# A nanobody against a DUF333 domain-containing protein, one replacement at a time

The starting design is a nanobody that rests all three CDR loops against a DUF333 domain-containing protein.

Target: MKKLIVPMLVIVAAATSAFSTNASAKRSSALVPGFIPHNAQGTDCELKNSCSNVNNGIVCRVGQVSTGAQLKIMNDNDECVLTGYKP

Starting design: QVQLVETGGGLVQPGGSLRLSCTASGFKFSFYYMHWVRQAPGKGLEWLSSINPFGDEISYADSVKGRFTISRDNAKNTLYLQMNSLQPDDTAVYFCARDKSPSAPGLLGYWGQGTQVTVSS

The predicted pose of the binder on its target:
Amino acid sequence: MKKLIVPMLVIVAAATSAFSTNASAKRSSALVPGFIPHNAQGTDCELKNSCSNVNNGIVCRVGQVSTGAQLKIMNDNDECVLTGYKP
Amino acid sequence: QVQLVETGGGLVQPGGSLRLSCTASGFKFSFYYMHWVRQAPGKGLEWLSSINPFGDEISYADSVKGRFTISRDNAKNTLYLQMNSLQPDDTAVYFCARDKSPSAPGLLGYWGQGTQVTVSS
Repeated sequence: MKKLIVPMLVIVAAATSAFSTNASAKRSSALVPGFIPHNAQGTDCELKNSCSNVNNGIVCRVGQVSTGAQLKIMNDNDECVLTGYKP
Repeated sequence: QVQLVETGGGLVQPGGSLRLSCTASGFKFSFYYMHWVRQAPGKGLEWLSSINPFGDEISYADSVKGRFTISRDNAKNTLYLQMNSLQPDDTAVYFCARDKSPSAPGLLGYWGQGTQVTVSS
């Protein structure tokens, strides 16, 4: 597998090769997928809507409404256990 | 085991079009941002486009904006790149790529063997 540096929503390094162009600057660099966990371990995840991984004091919810179920985001082990925040 | 297989490359004349496909297996395709990157002969890797899991957040490099269109079909575990108005400078090996983790959009961890696109008269 080749690794690659990608300048998309956030400019991140992922490869041993040269870095290429930027992603659009208007997007939040913190957007990640938001999930409903169906077990405590976060190994059974249901994708719902985008969340932010930047703590702004407002948790991420289904539909981004105050009555929506709280969404979680993935940790580095692909377990949907971390708190997500409203974009 | 994560697998990404690119197809649809070939030889095309300037001004022509190609549609690339990338078939994914071994992971939950719908959970990830997906990306297209390319490597021209003797050059480094160039990011081209990205699409979020929902298909509603799409970005393009300036070099391909207006000519290339990324799309995905989560039911078929397939990523697409429609390439129009191809020019000799678009000659490269094209790779589809997945993030290392859903929590790290833009930090690529996996890609396939690539498909060759050659634009020449």

Every structure and binding effect here is computed, not measured. Numbering is sequential along each chain, not an antibody scheme.

In CDR1, F31 nestles against target F35, C45, L47 and M74. In CDR2, P53 meets target P33, and F54 lies along the target strand from L47 to S50. CDR3 touches target A13, V32 and M74, while binder Y32 and S101 hydrogen-bond to target D78. Each round makes one replacement in the baseline, the best binder so far.

## Round 1: A104R

Q: Does A104R reduce predicted binding?

A: No, it increases it. This CDR3 alanine has no steady partner, whereas arginine reaches target D76 to form a salt bridge. The pose shifts, and binder S103 also hydrogen-bonds to that aspartate. Charge pairing probably explains the gain, and A104R joins the baseline.

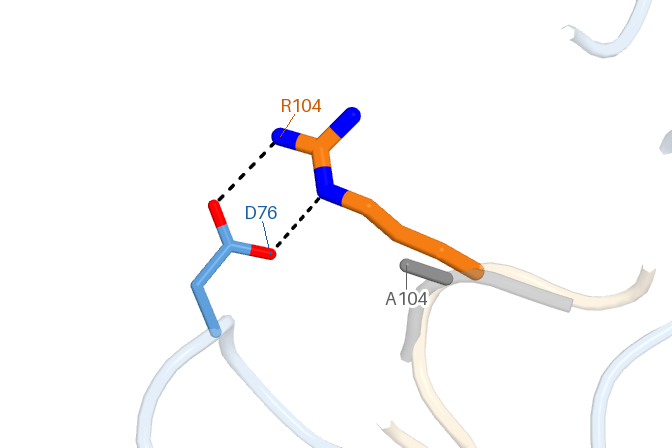
A104R beside target D76, with the old side chain gray, the new one orange and target residues blue. In every panel, a dashed line is a polar contact in that particular model; only those that persist from model to model count as bonds in the text.

## Round 2: F31R

Q: Is predicted binding worse or better with F31R?

A: Far worse. Phenylalanine fills the hydrophobic patch of target F35, C45, L47 and M74. With arginine, no reliable pose emerges, plausibly because burying a charge there is costly.

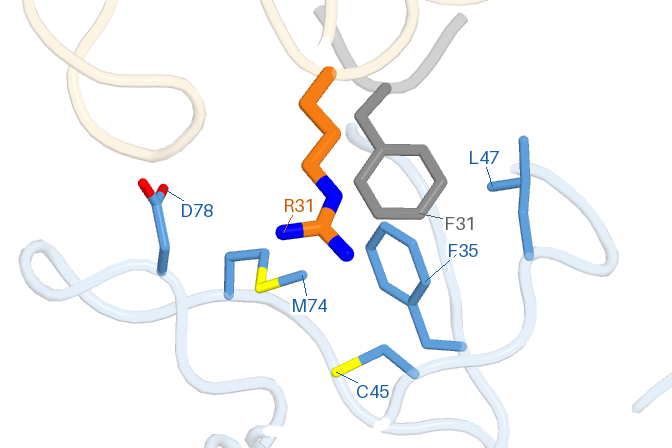
F31R with target F35, C45, L47, M74 and D78.

## Round 3: E57L

Q: Does E57L leave binding intact?

A: Yes, and it is predicted to improve it. This CDR2 position trades a salt bridge with target K26 for a light touch on target L31. The nanobody shifts, bringing framework L45 and W111 against target V6 and L4, so the benefit may lie in the overall fit. E57L is carried forward.

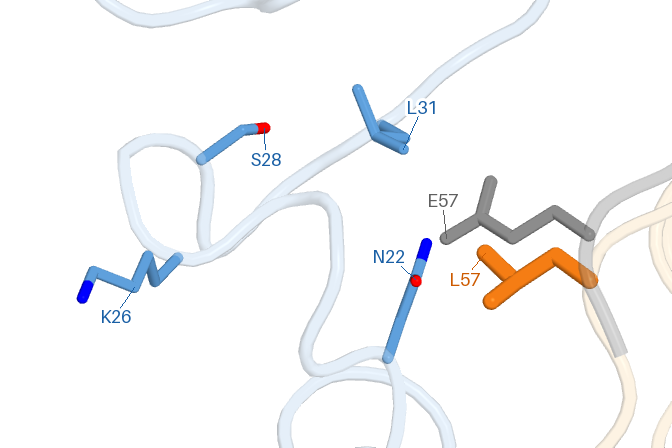
E57L with target N22, K26, S28 and L31.

## Round 4: S30L

Q: Does S30L reduce modelled binding?

A: Yes, sharply. In CDR1, serine only grazes target L47, while leucine presses against it. Binder L57 settles onto target L31, but the shifted pose loses the framework contacts with target V6 and L4. The extra bulk may disturb how the nanobody sits.

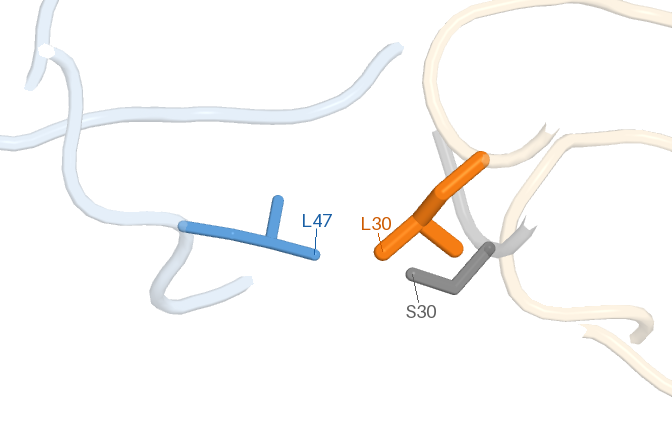
S30L beside target L47.

## Round 5: P102A

Q: Does the binding prediction get worse or better with P102A?

A: Better. Alanine keeps this CDR3 position against target M74 and adds a backbone hydrogen bond to target D78, probably through the amide hydrogen that proline lacks. As the pose adjusts, binder Y32 leans on and hydrogen-bonds to the same aspartate, and binder S103 meets target N75. P102A enters the baseline.

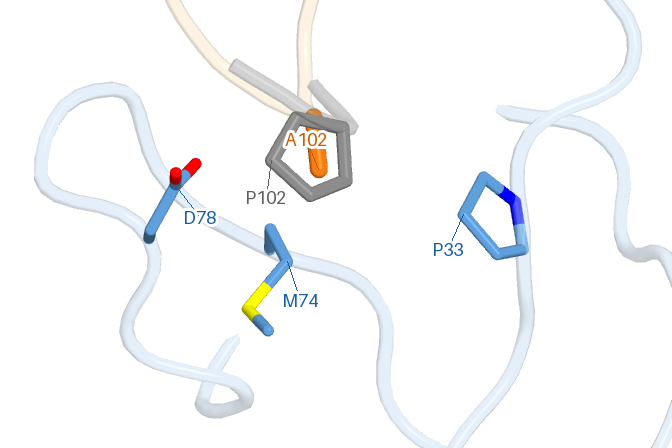
P102A with target P33, M74 and D78.

## Round 6: S103F

Q: Does S103F leave predicted binding intact?

A: No, it impairs it. In CDR3, serine touches target M74 and N75 and hydrogen-bonds to target D76. Phenylalanine covers these and target L82 but has no hydroxyl for that bond, and binder S101 loses its bond to target D78. Broader contact seems a poor exchange for polar pairing.

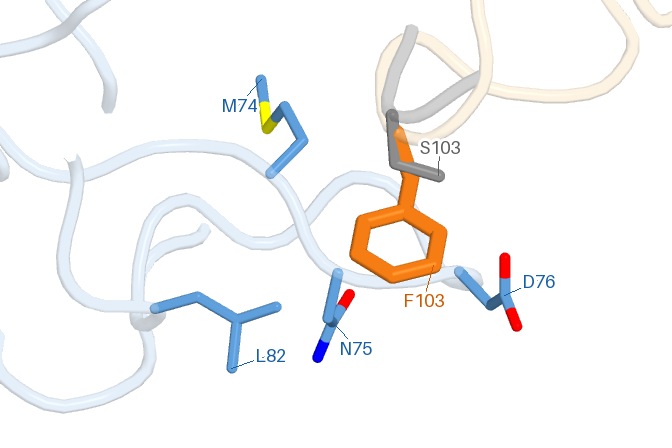
S103F with target M74, N75, D76 and L82.

## Round 7: L108W

Q: Is L108W expected to reduce binding?

A: Yes, greatly. The CDR3 leucine sits against target I11, whereas tryptophan merely skims target M8, I11 and A15. The pose moves, breaking the bond from binder S101 to target D78. The ring may be too large to seat here.

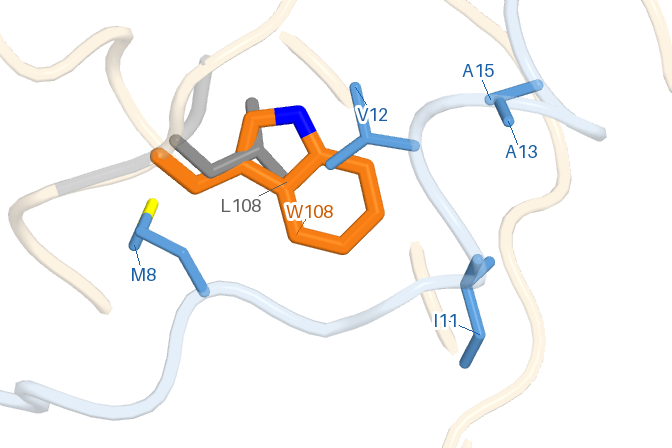
L108W with target M8, I11, V12, A13 and A15.

## Round 8: G106L

Q: Is modelled binding worse or better with G106L?

A: Much worse. This CDR3 glycine brushes target I11, V12 and A13, and with leucine the complex cannot be placed with confidence. The loop may need glycine's small size or backbone freedom.

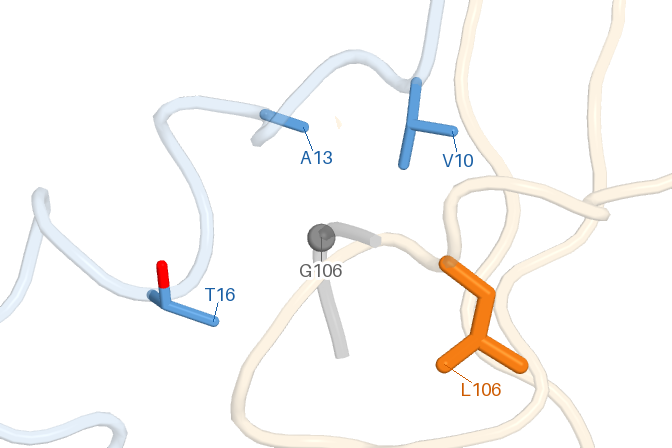
G106L laid onto the earlier design's pose, with target V10, A13 and T16.

## Round 9: F31A

Q: Does F31A leave binding intact?

A: No, predicted binding suffers badly. Alanine removes the CDR1 ring from target F35, C45, L47 and M74, leaving no dependable pose. Together with F31R, this suggests the patch needs a side chain that is both large and hydrophobic.

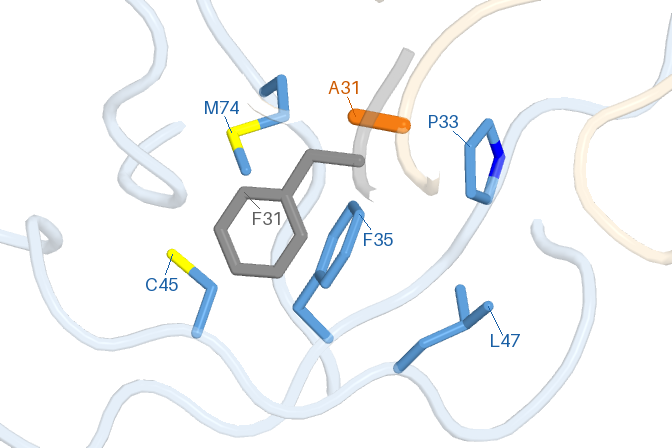
F31A with target P33, F35, C45, L47 and M74.

## Round 10: L107N

Q: Does L107N reduce predicted binding?

A: No, it holds. This CDR3 position swaps contact with target V10 for a faint touch on target I11, while the shifted pose brings binder W111 against target I5. Leucine appears dispensable, but with no gain the baseline keeps it.

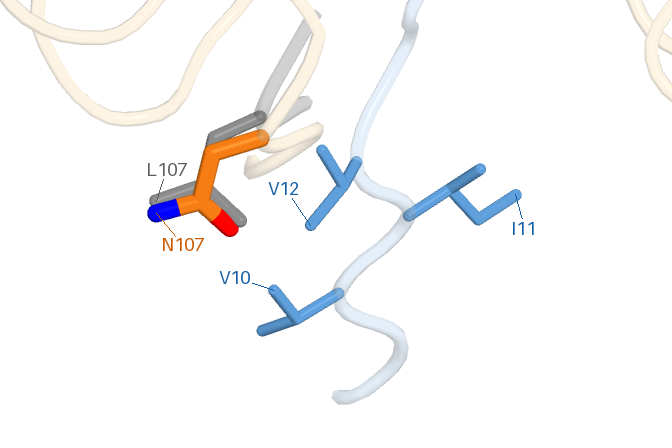
L107N with target V10, I11 and V12.

## Round 11: F54Y

Q: Does F54Y make binding worse or better?

A: Worse, by the prediction. Both rings lie along target L47 to S50, and tyrosine adds hydrogen bonds to the backbone of target K48 and S50 as the pose shifts. These CDR2 contacts do not explain the decline, though stripping water from a hydroxyl can cost more than its bonds return.

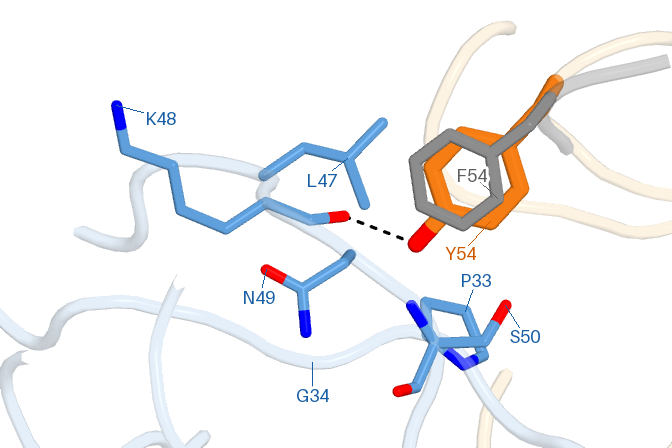
F54Y with target P33, G34 and L47 to S50.

## Round 12: Y32Q

Q: Does Y32Q leave computed binding intact?

A: No, it severely impairs it. The CDR1 tyrosine rests on target D78 and hydrogen-bonds to it, while glutamine hardly reaches it in the altered pose. Polarity alone appears insufficient.

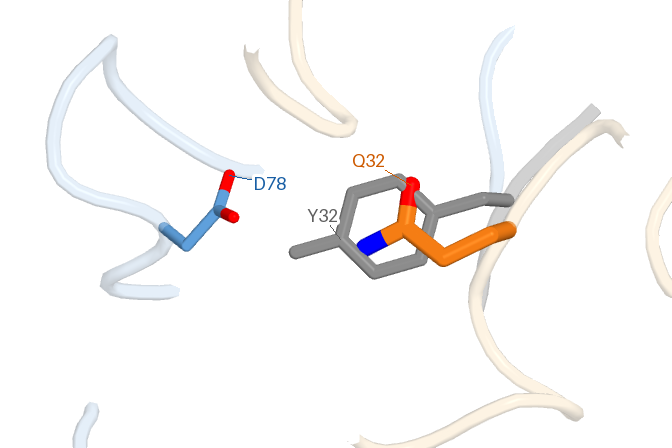
Y32Q beside target D78.

## Round 13: L57H

Q: Does L57H reduce binding?

A: No, it is predicted to hold. Histidine keeps leucine's contact with target L31 and adds target S28 in a shifted pose. This CDR2 site seems tolerant, and the baseline retains leucine.

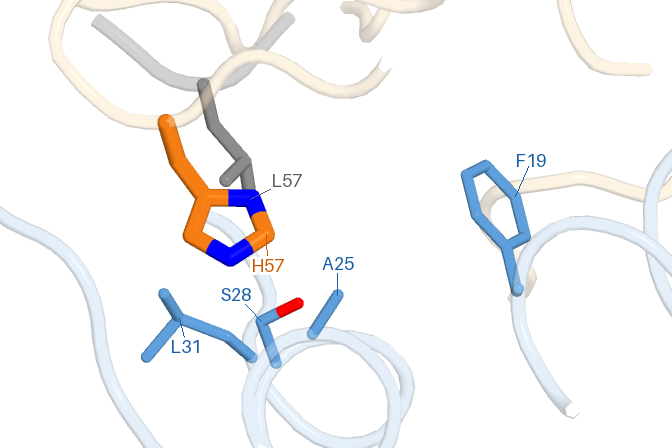
L57H with target F19, A25, S28 and L31.

## Round 14: S50L

Q: Is predicted binding worse or better with binder replacement S50L?

A: Most likely neither. The CDR2 serine has no consistent partner, and leucine reaches target F19. That hydrophobic contact brings no evident benefit, so serine stays.

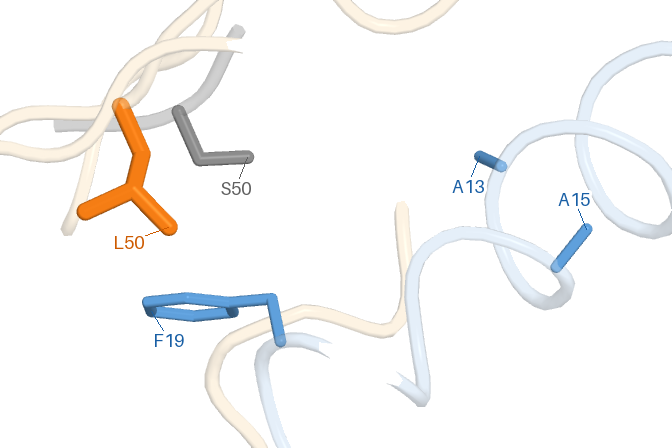
S50L with target A13, A15 and F19.

## Round 15: R104F

Q: Does R104F leave modelled binding intact?

A: No, it falls steeply. Phenylalanine gives up the salt bridge with target D76 and settles against target N53, I73 and L82. Binder S103 finds new partners, but target D78 loses its packing with binder Y32 and its bonds to binder S101 and A102. Since arginine also beats alanine, its charge probably helps position CDR3.

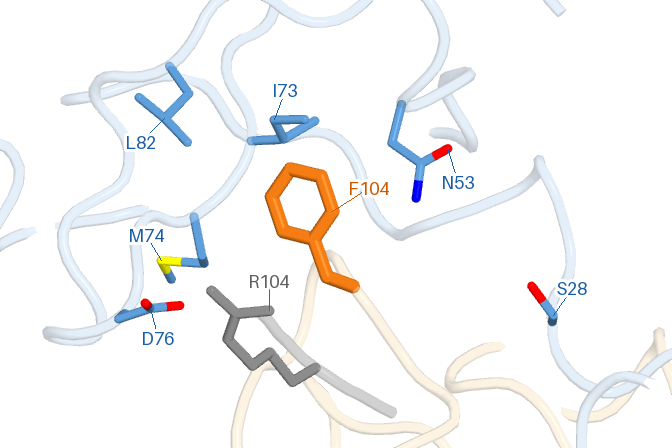
R104F with target S28, N53, I73, M74, D76 and L82.

## Round 16: Y32I

Q: Does Y32I reduce predicted binding?

A: Yes, heavily. Isoleucine loses tyrosine's hold on target D78 and finds no stable partner. New contacts elsewhere, with target V12 and L9, do not compensate. With glutamine also faring poorly, the site likely needs both tyrosine's reach and its hydroxyl.

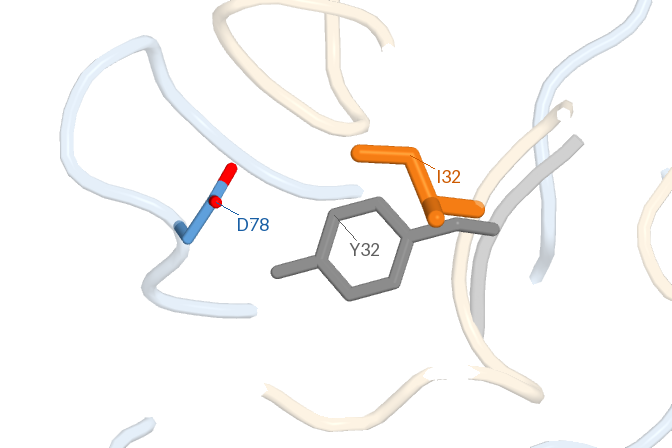
Y32I beside target D78.

## What this target wants

The best design of the series is A104R/E57L/P102A, with a confidently modelled interface and far better predicted binding than the start.

Final design: QVQLVETGGGLVQPGGSLRLSCTASGFKFSFYYMHWVRQAPGKGLEWLSSINPFGDLISYADSVKGRFTISRDNAKNTLYLQMNSLQPDDTAVYFCARDKSASRPGLLGYWGQGTQVTVSS

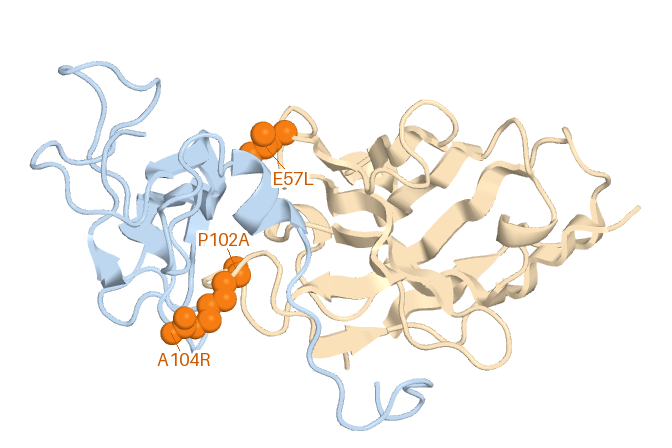
The final complex, target pale blue and binder pale orange, with side chains that differ from the start as orange spheres.

The predictions favor phenylalanine at binder position 31, on the hydrophobic patch of target F35, C45, L47 and M74, and at binder position 54, along target L47 to S50. They also favor a polar network. Binder R104 and S103 offer a positive charge and a small hydroxyl to target D76, while binder Y32, S101 and the A102 backbone hydrogen-bond to target D78.

Near the target's hydrophobic N-terminal stretch, they prefer glycine at binder 106 and leucine at 108. Binder positions 50 and 107 tolerate the alternatives tried, and 57 does about equally well with leucine or histidine.

They disfavor extra bulk at binder 30, 106 and 108, replacing the aromatics at 31, 32 and 54, and trading bonds to the target's aspartates for more hydrophobic contact.